Side-chain edits in a minibinder against a ParB/sulfiredoxin domain-containing protein

The target was a ParB/sulfiredoxin domain-containing protein from Pseudomonadota, possibly a single domain of it. The modelled site lay mainly on helices and loops in its C-terminal portion, where hydrophobic side chains mixed with serines and charged residues. Every structure and outcome below was a prediction, with no affinity measurement behind it.

Target sequence: MLRTFPVHFVLVKQIHPHECHYPHHAAALADTILREQLWRMPIALERTSLAVMDGHHRLQAACQIRLKYVPCLLLDYDYVQVDATRRNYPVNPHEIVRRARAGDLYPPKTTRHRFPSPLPICNISVPLLQDQAISQSSPVPPRSLNRYLASMMDAANVRCTVLNRERTPFSPEYGKAP

Starting binder sequence: MTELERKIKIIKDYFKFLAILEKVFIGEMKALYKFYKEHRELMSKKEYLEQAKKYKDIFEKGKKDLFEEYLKLL

Predicted complex (target, then binder):
Amino acid sequence: MLRTFPVHFVLVKQIHPHECHYPHHAAALADTILREQLWRMPIALERTSLAVMDGHHRLQAACQIRLKYVPCLLLDYDYVQVDATRRNYPVNPHEIVRRARAGDLYPPKTTRHRFPSPLPICNISVPLLQDQAISQSSPVPPRSLNRYLASMMDAANVRCTVLNRERTPFSPEYGKAP
Amino acid sequence: MTELERKIKIIKDYFKFLAILEKVFIGEMKALYKFYKEHRELMSKKEYLEQAKKYKDIFEKGKKDLFEEYLKLL
């Protein structure tokens, strides 16, 4: 189901966390992304506010790397359930969006989002997330540019193939704090 | 003149997008080299060189296709 949602490149500066992160885990993830030169999983965002639903540590890693963009899914809370994992905090979609917009962050591990299916693997090449001209709304981009960018994205899949030789299975907990 | 202004814009846009192709190519070549350096136990030098050639071929085809697309507009 989520596999059919388009992946959007969203400006890191426009994304609003709702929850504090663990800096140690974000730094380790940043190192992994830099060594692989791949962004493996999109950040899940609320489509209107760009509030993070899933991916707070991935967002912080992107900031540490100084990426301009990150791959995202733009979702609605009609499809995503959220629960509180801490006492004494109101956790619902309205409060999450309010806090994200205000910068009034919950403590770490306050919310738990439940998606209708696992988030898809996207394996986006890191250089494509840094180039302003690729994702800008410029004069209508030529068809040859779009084909070229698609070919470069496809070629980056070799890095995923090579990494699979390590026999380290990809985990749904990728980029999450223990 | 309007026709001259149109042709100048086409040429300017061509060079703008050519610079984008070049910037992406350089970035992807650097990323491939960095990846190879960090994963030499998994990716052989032969594989690295083959992938570098693939990126170069994509870039050369991209340049040709862009030139031909903009030539038709003149």

The 74-residue binder met the site through two helices and their connecting loop. Each mutant carried one edit and was compared with the parent, the best design up to that point.

Changing glutamate 28 to phenylalanine, in the binder's first helix, was computed to be strongly unfavorable. Glu28 had formed a hydrogen bond with target Ser125 and a salt bridge with Arg159. The ring could make neither and lay against target Cys122, Asn123, Met152, Met153 and Ala156 as the binder shifted. This packing apparently could not replace the polar anchor, and the parent was retained.

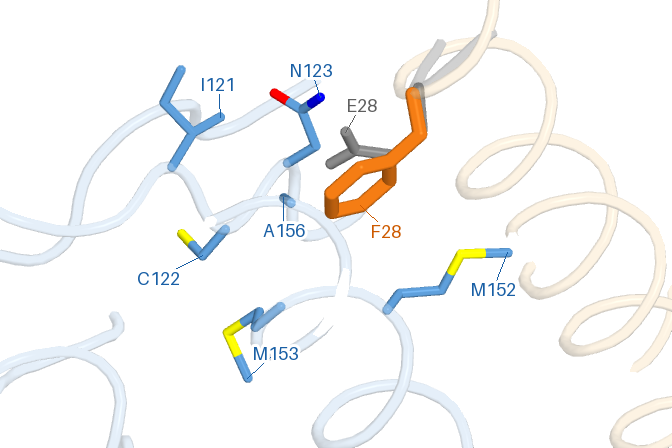
Glutamate 28 (gray) to phenylalanine (orange), with the old binder overlaid on the new pose and target Cys122, Asn123, Met152, Met153 and Ala156 in blue. The close-ups each come from a single predicted structure, whose polar contacts are dashed; some don't hold up in repeat predictions, and the text doesn't count them.

Lysine 9 to isoleucine, earlier in that helix, was computed to be neutral. Lys9 had only grazed target Pro139, and isoleucine found no lasting partner, so little seemed to be at stake. The edit was not kept.

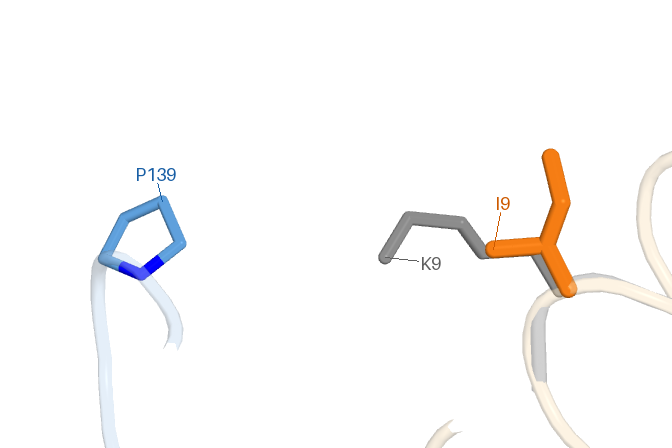
Lysine 9 to isoleucine, with target Pro139.

The calculation favored phenylalanine 17 to histidine, also in the first helix. Phe17 had rested on target Pro141, Pro142 and Leu145. Histidine preserved the Pro142 contact and hydrogen-bonded to target Ser137, against which binder Lys16 now packed. A ring able both to pack and to hydrogen-bond plausibly suited this stretch of prolines and serines. The mutant became the parent.

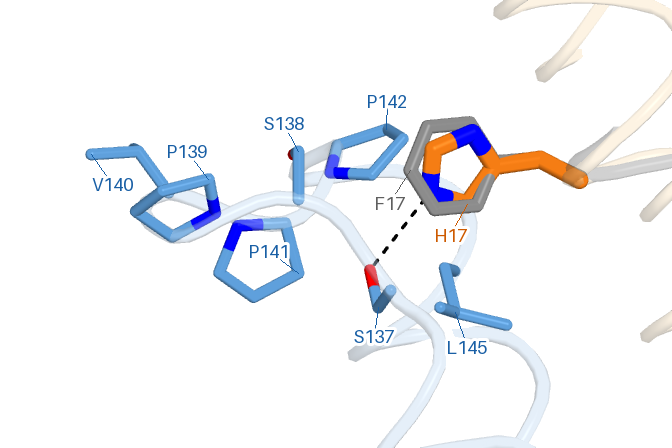
Phenylalanine 17 to histidine, with target Ser137, Pro141, Pro142 and Leu145.

In the second helix, tyrosine 70 to methionine was disfavored. Tyr70 had lain against target Pro142, whereas methionine held no stable contact. Aromatic rings often stack well on proline, and new first-helix contacts with target Leu145 apparently did not make up for that loss. Tyr70 stayed.

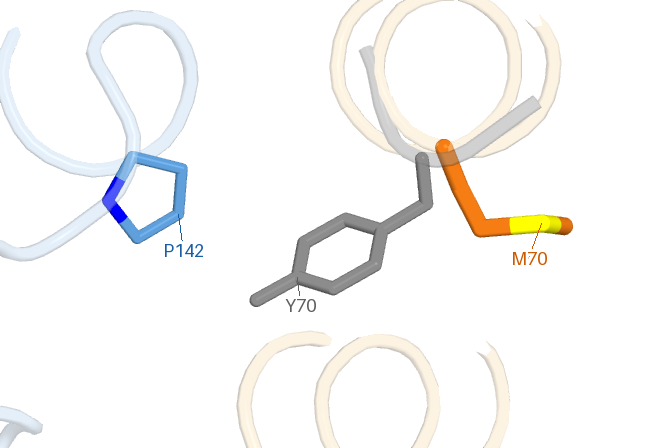
Tyrosine 70 to methionine, with target Pro142.

Lysine 23 to glutamate, in the first helix, was computed to be unfavorable. Lys23 had packed against target Asp131 and formed a salt bridge with it. The edit put negative charges side by side, probably turning attraction into repulsion, and was discarded.

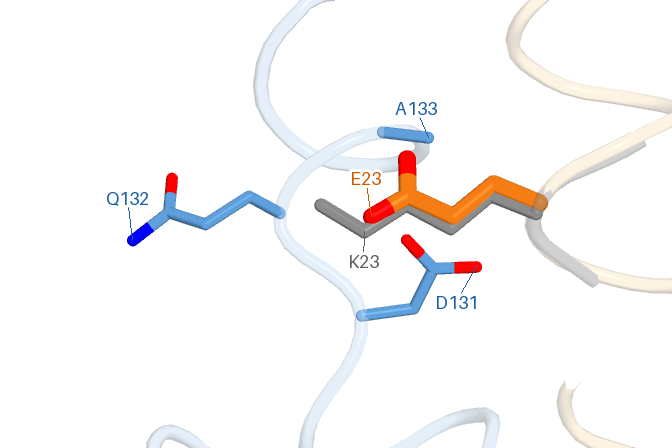
Lysine 23 to glutamate, with target Asp131, Gln132 and Ala133.

Glutamate 28 to phenylalanine, now in the His17 parent, was heavily disfavored by the calculation. The bonds to target Ser125 and Arg159 again disappeared and the binder moved, this time setting the ring on target Leu128, Met152 and Ala156. A similar penalty with different packing pointed to the lost polar contacts, and Glu28 remained.

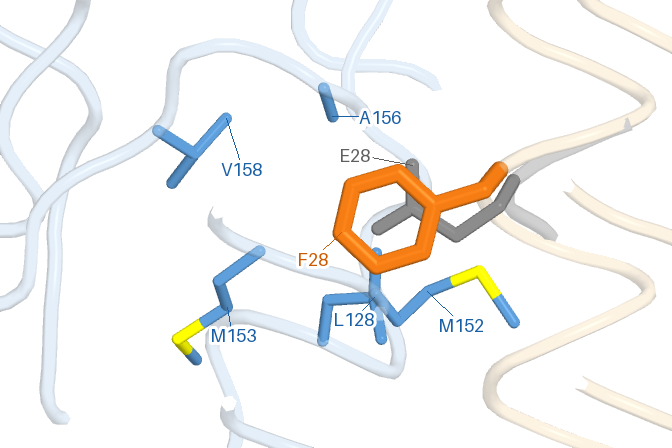
Glutamate 28 to phenylalanine, with the old binder overlaid on the new pose beside target Leu128, Met152 and Ala156.

Valine 24 to leucine, in the first helix, made no appreciable computed difference. The longer side chain stayed on target Tyr148 and exchanged Leu149 for Ile134. Elsewhere, binder Tyr55 gained packing against target Met152, while binder Phe25 lost it and hydrogen bonds to target Tyr148 and Arg159 lapsed. Gains and losses may have cancelled, and the parent stood.

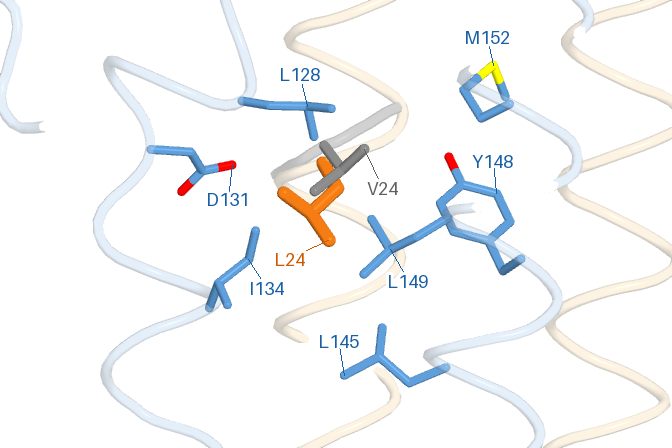
Valine 24 to leucine, with target Ile134, Tyr148, Leu149 and Met152.

The calculation was indifferent to isoleucine 20 to leucine, a helical turn away. Both isomers touched target Ala133, with leucine reaching Leu145 in place of Ser137. The position seemed to tolerate either shape, and Ile20 was kept.

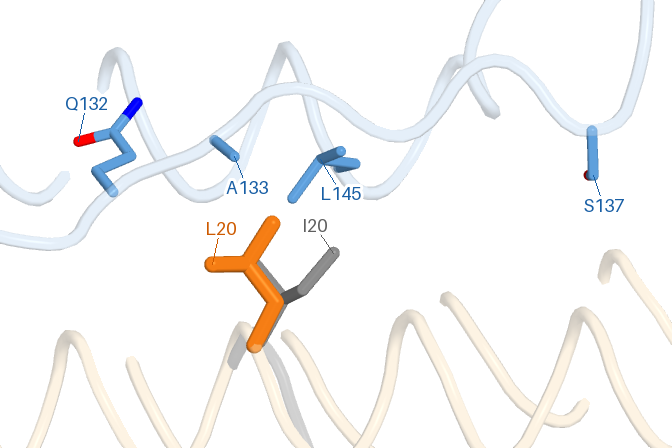
Isoleucine 20 to leucine, with target Ala133, Ser137 and Leu145.

Tyrosine 55 to phenylalanine, in the second helix, was computed to be unfavorable. Tyr55 had touched target Ala155 and hydrogen-bonded to Arg159. Without the hydroxyl, the ring packed against target Met152, Ala155 and Ala156 but lost that bond. An aromatic ring here may have been worth its bulk only with the polar contact. The parent was unchanged.

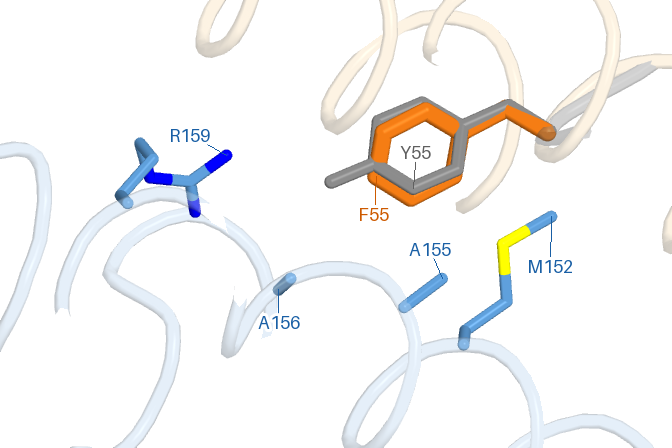
Tyrosine 55 to phenylalanine, with target Met152, Ala155, Ala156 and Arg159.

Tyrosine 55 to isoleucine was favored by the calculation. Isoleucine also gave up the bond to target Arg159, showing it to be dispensable, and packed against Met152 instead of Ala155. A compact aliphatic group may have fitted this target helix better than either ring, although phenylalanine had also reached Met152 and contacts alone did not explain the difference. Ile55 joined His17 in the parent.

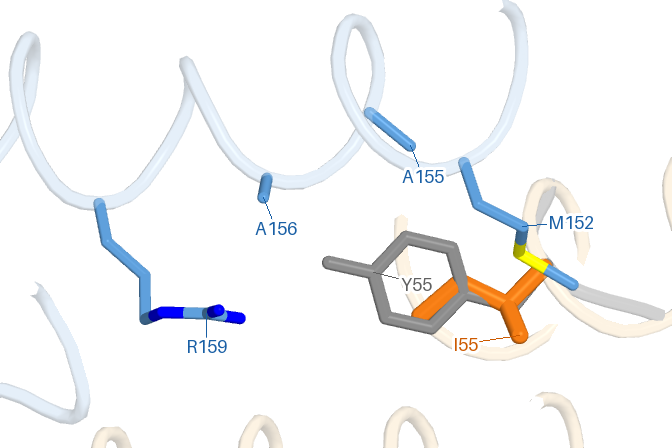
Tyrosine 55 to isoleucine, with target Met152, Ala155, Ala156 and Arg159.

Late in the second helix, glutamate 69 to lysine was computed to be highly unfavorable. Glu69 had packed against target Pro142 and Arg143 and hydrogen-bonded to the backbone of Arg143 and Ser144 and to the Ser144 side chain. A carboxylate suits the exposed amide groups at the start of a helix, a role lysine cannot fill. The mutant could not be placed reliably on the target, so its contacts were unknown and this explanation remained an inference. Glu69 was retained.

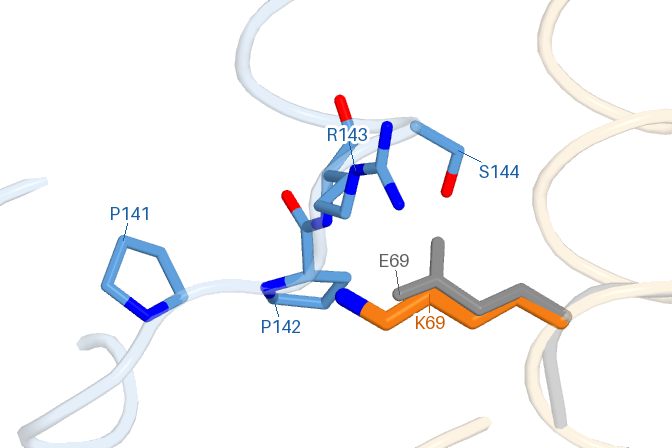
Glutamate 69 to lysine, with the mutant overlaid on the parent's pose beside target Pro142, Arg143 and Ser144.

Lysine 54 to arginine, in the second helix, left the prediction essentially unchanged. Either residue formed a salt bridge with target Asp154 and touched Ala155, suggesting that the two positive groups were interchangeable. The parent kept lysine.

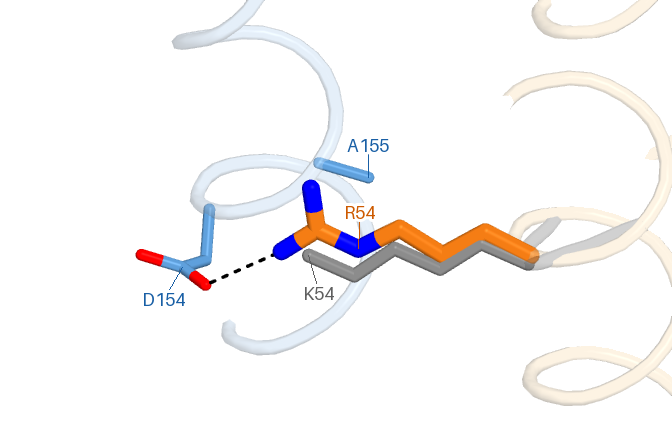
Lysine 54 to arginine, with target Asp154 and Ala155.

The calculation strongly disfavored glutamate 47 to aspartate, early in the second helix. Glu47 had formed a salt bridge with target Arg165, but aspartate made no persistent contact. Binder loop residues His39, Leu42 and Met43 also lost contacts with target Leu163, Arg165 and Val162, respectively. Shorter by one methylene, the acid probably could not reach far enough to secure this region. The edit was dropped.

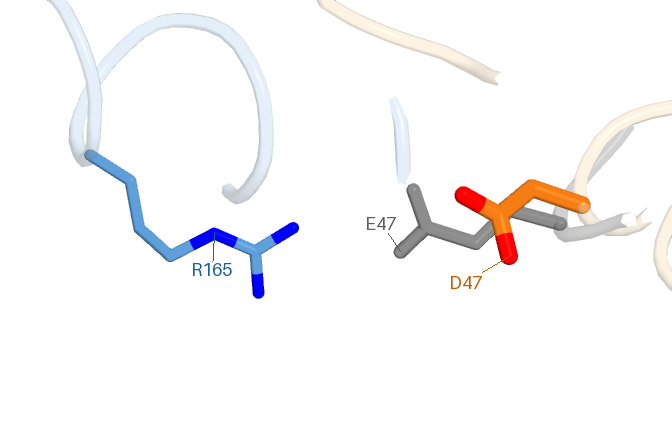
Glutamate 47 to aspartate, with target Arg165.

Phenylalanine 59 to isoleucine, midway along the second helix, was disfavored. Both residues touched target Tyr148, and binder Phe25 even gained a backbone hydrogen bond to it, so the contacts offered no clear cause. An aromatic partner may simply have fitted the tyrosine better. Phe59 stayed.

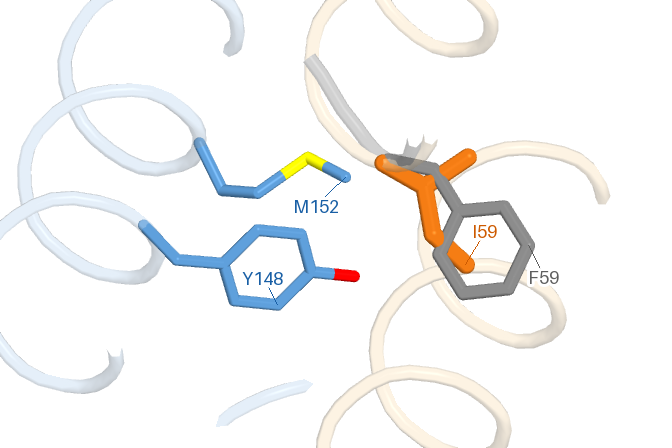
Phenylalanine 59 to isoleucine, with target Tyr148 and Met152.

Phenylalanine 35 to tyrosine, late in the first helix, was computed to be favorable. Phe35 had packed among target Glu36, Arg159, Val162 and Leu163. Tyrosine lay against target Asn123 and Arg159 and hydrogen-bonded to Thr161 and the Arg159 backbone. The binder shifted, bringing its Lys23 and Val24 onto target Pro127 and breaking the bond between its His17 and target Ser137. The hydroxyl probably helped by engaging polar groups, though its effect could not be separated from the movement. This edit was carried forward.

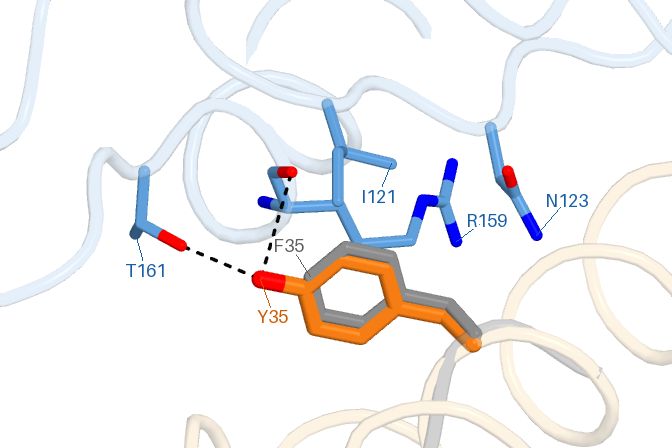
Phenylalanine 35 to tyrosine, with the old binder overlaid on the new pose beside target Ile121, Asn123, Arg159 and Thr161.

The best design overall combined phenylalanine 17 to histidine, tyrosine 55 to isoleucine and phenylalanine 35 to tyrosine. It was computed to be far more favorable than the start, and its interface was predicted with confidence.

Final binder sequence: MTELERKIKIIKDYFKHLAILEKVFIGEMKALYKYYKEHRELMSKKEYLEQAKKIKDIFEKGKKDLFEEYLKLL

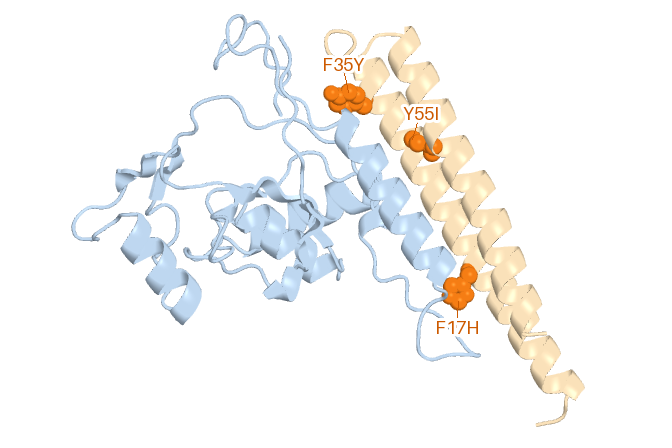
The final complex, with the target pale blue, the binder pale orange and its edited His17, Tyr35 and Ile55 side chains as orange spheres.

Against this target, the predictions favored acidic anchors flanking a hydrophobic center. Binder Glu28 engaged target Ser125 and Arg159, and binder Glu69 met the helix start at target Arg143 and Ser144. Between them, binder Leu21, Val24, Ile55, Ile58 and Phe59 covered the patch around target Tyr148 and Met152, with isoleucine preferred at 55 and an aromatic ring at 59. Rings bearing polar groups were favored at binder positions 17 and 70, beside target Pro142, and at 35, beside target Arg159 and Thr161. Binder positions 20, 24 and 54 tolerated conservative edits without gain.

The predictions argued against a hydrophobic ring at binder position 28, a positive charge at 69, phenylalanine at 55, and removal of the rings at 59 or 70. They also disfavored reversing the charge of Lys23 or shortening Glu47, although both were tested before the binder settled into its final pose, in which their salt bridges no longer appeared.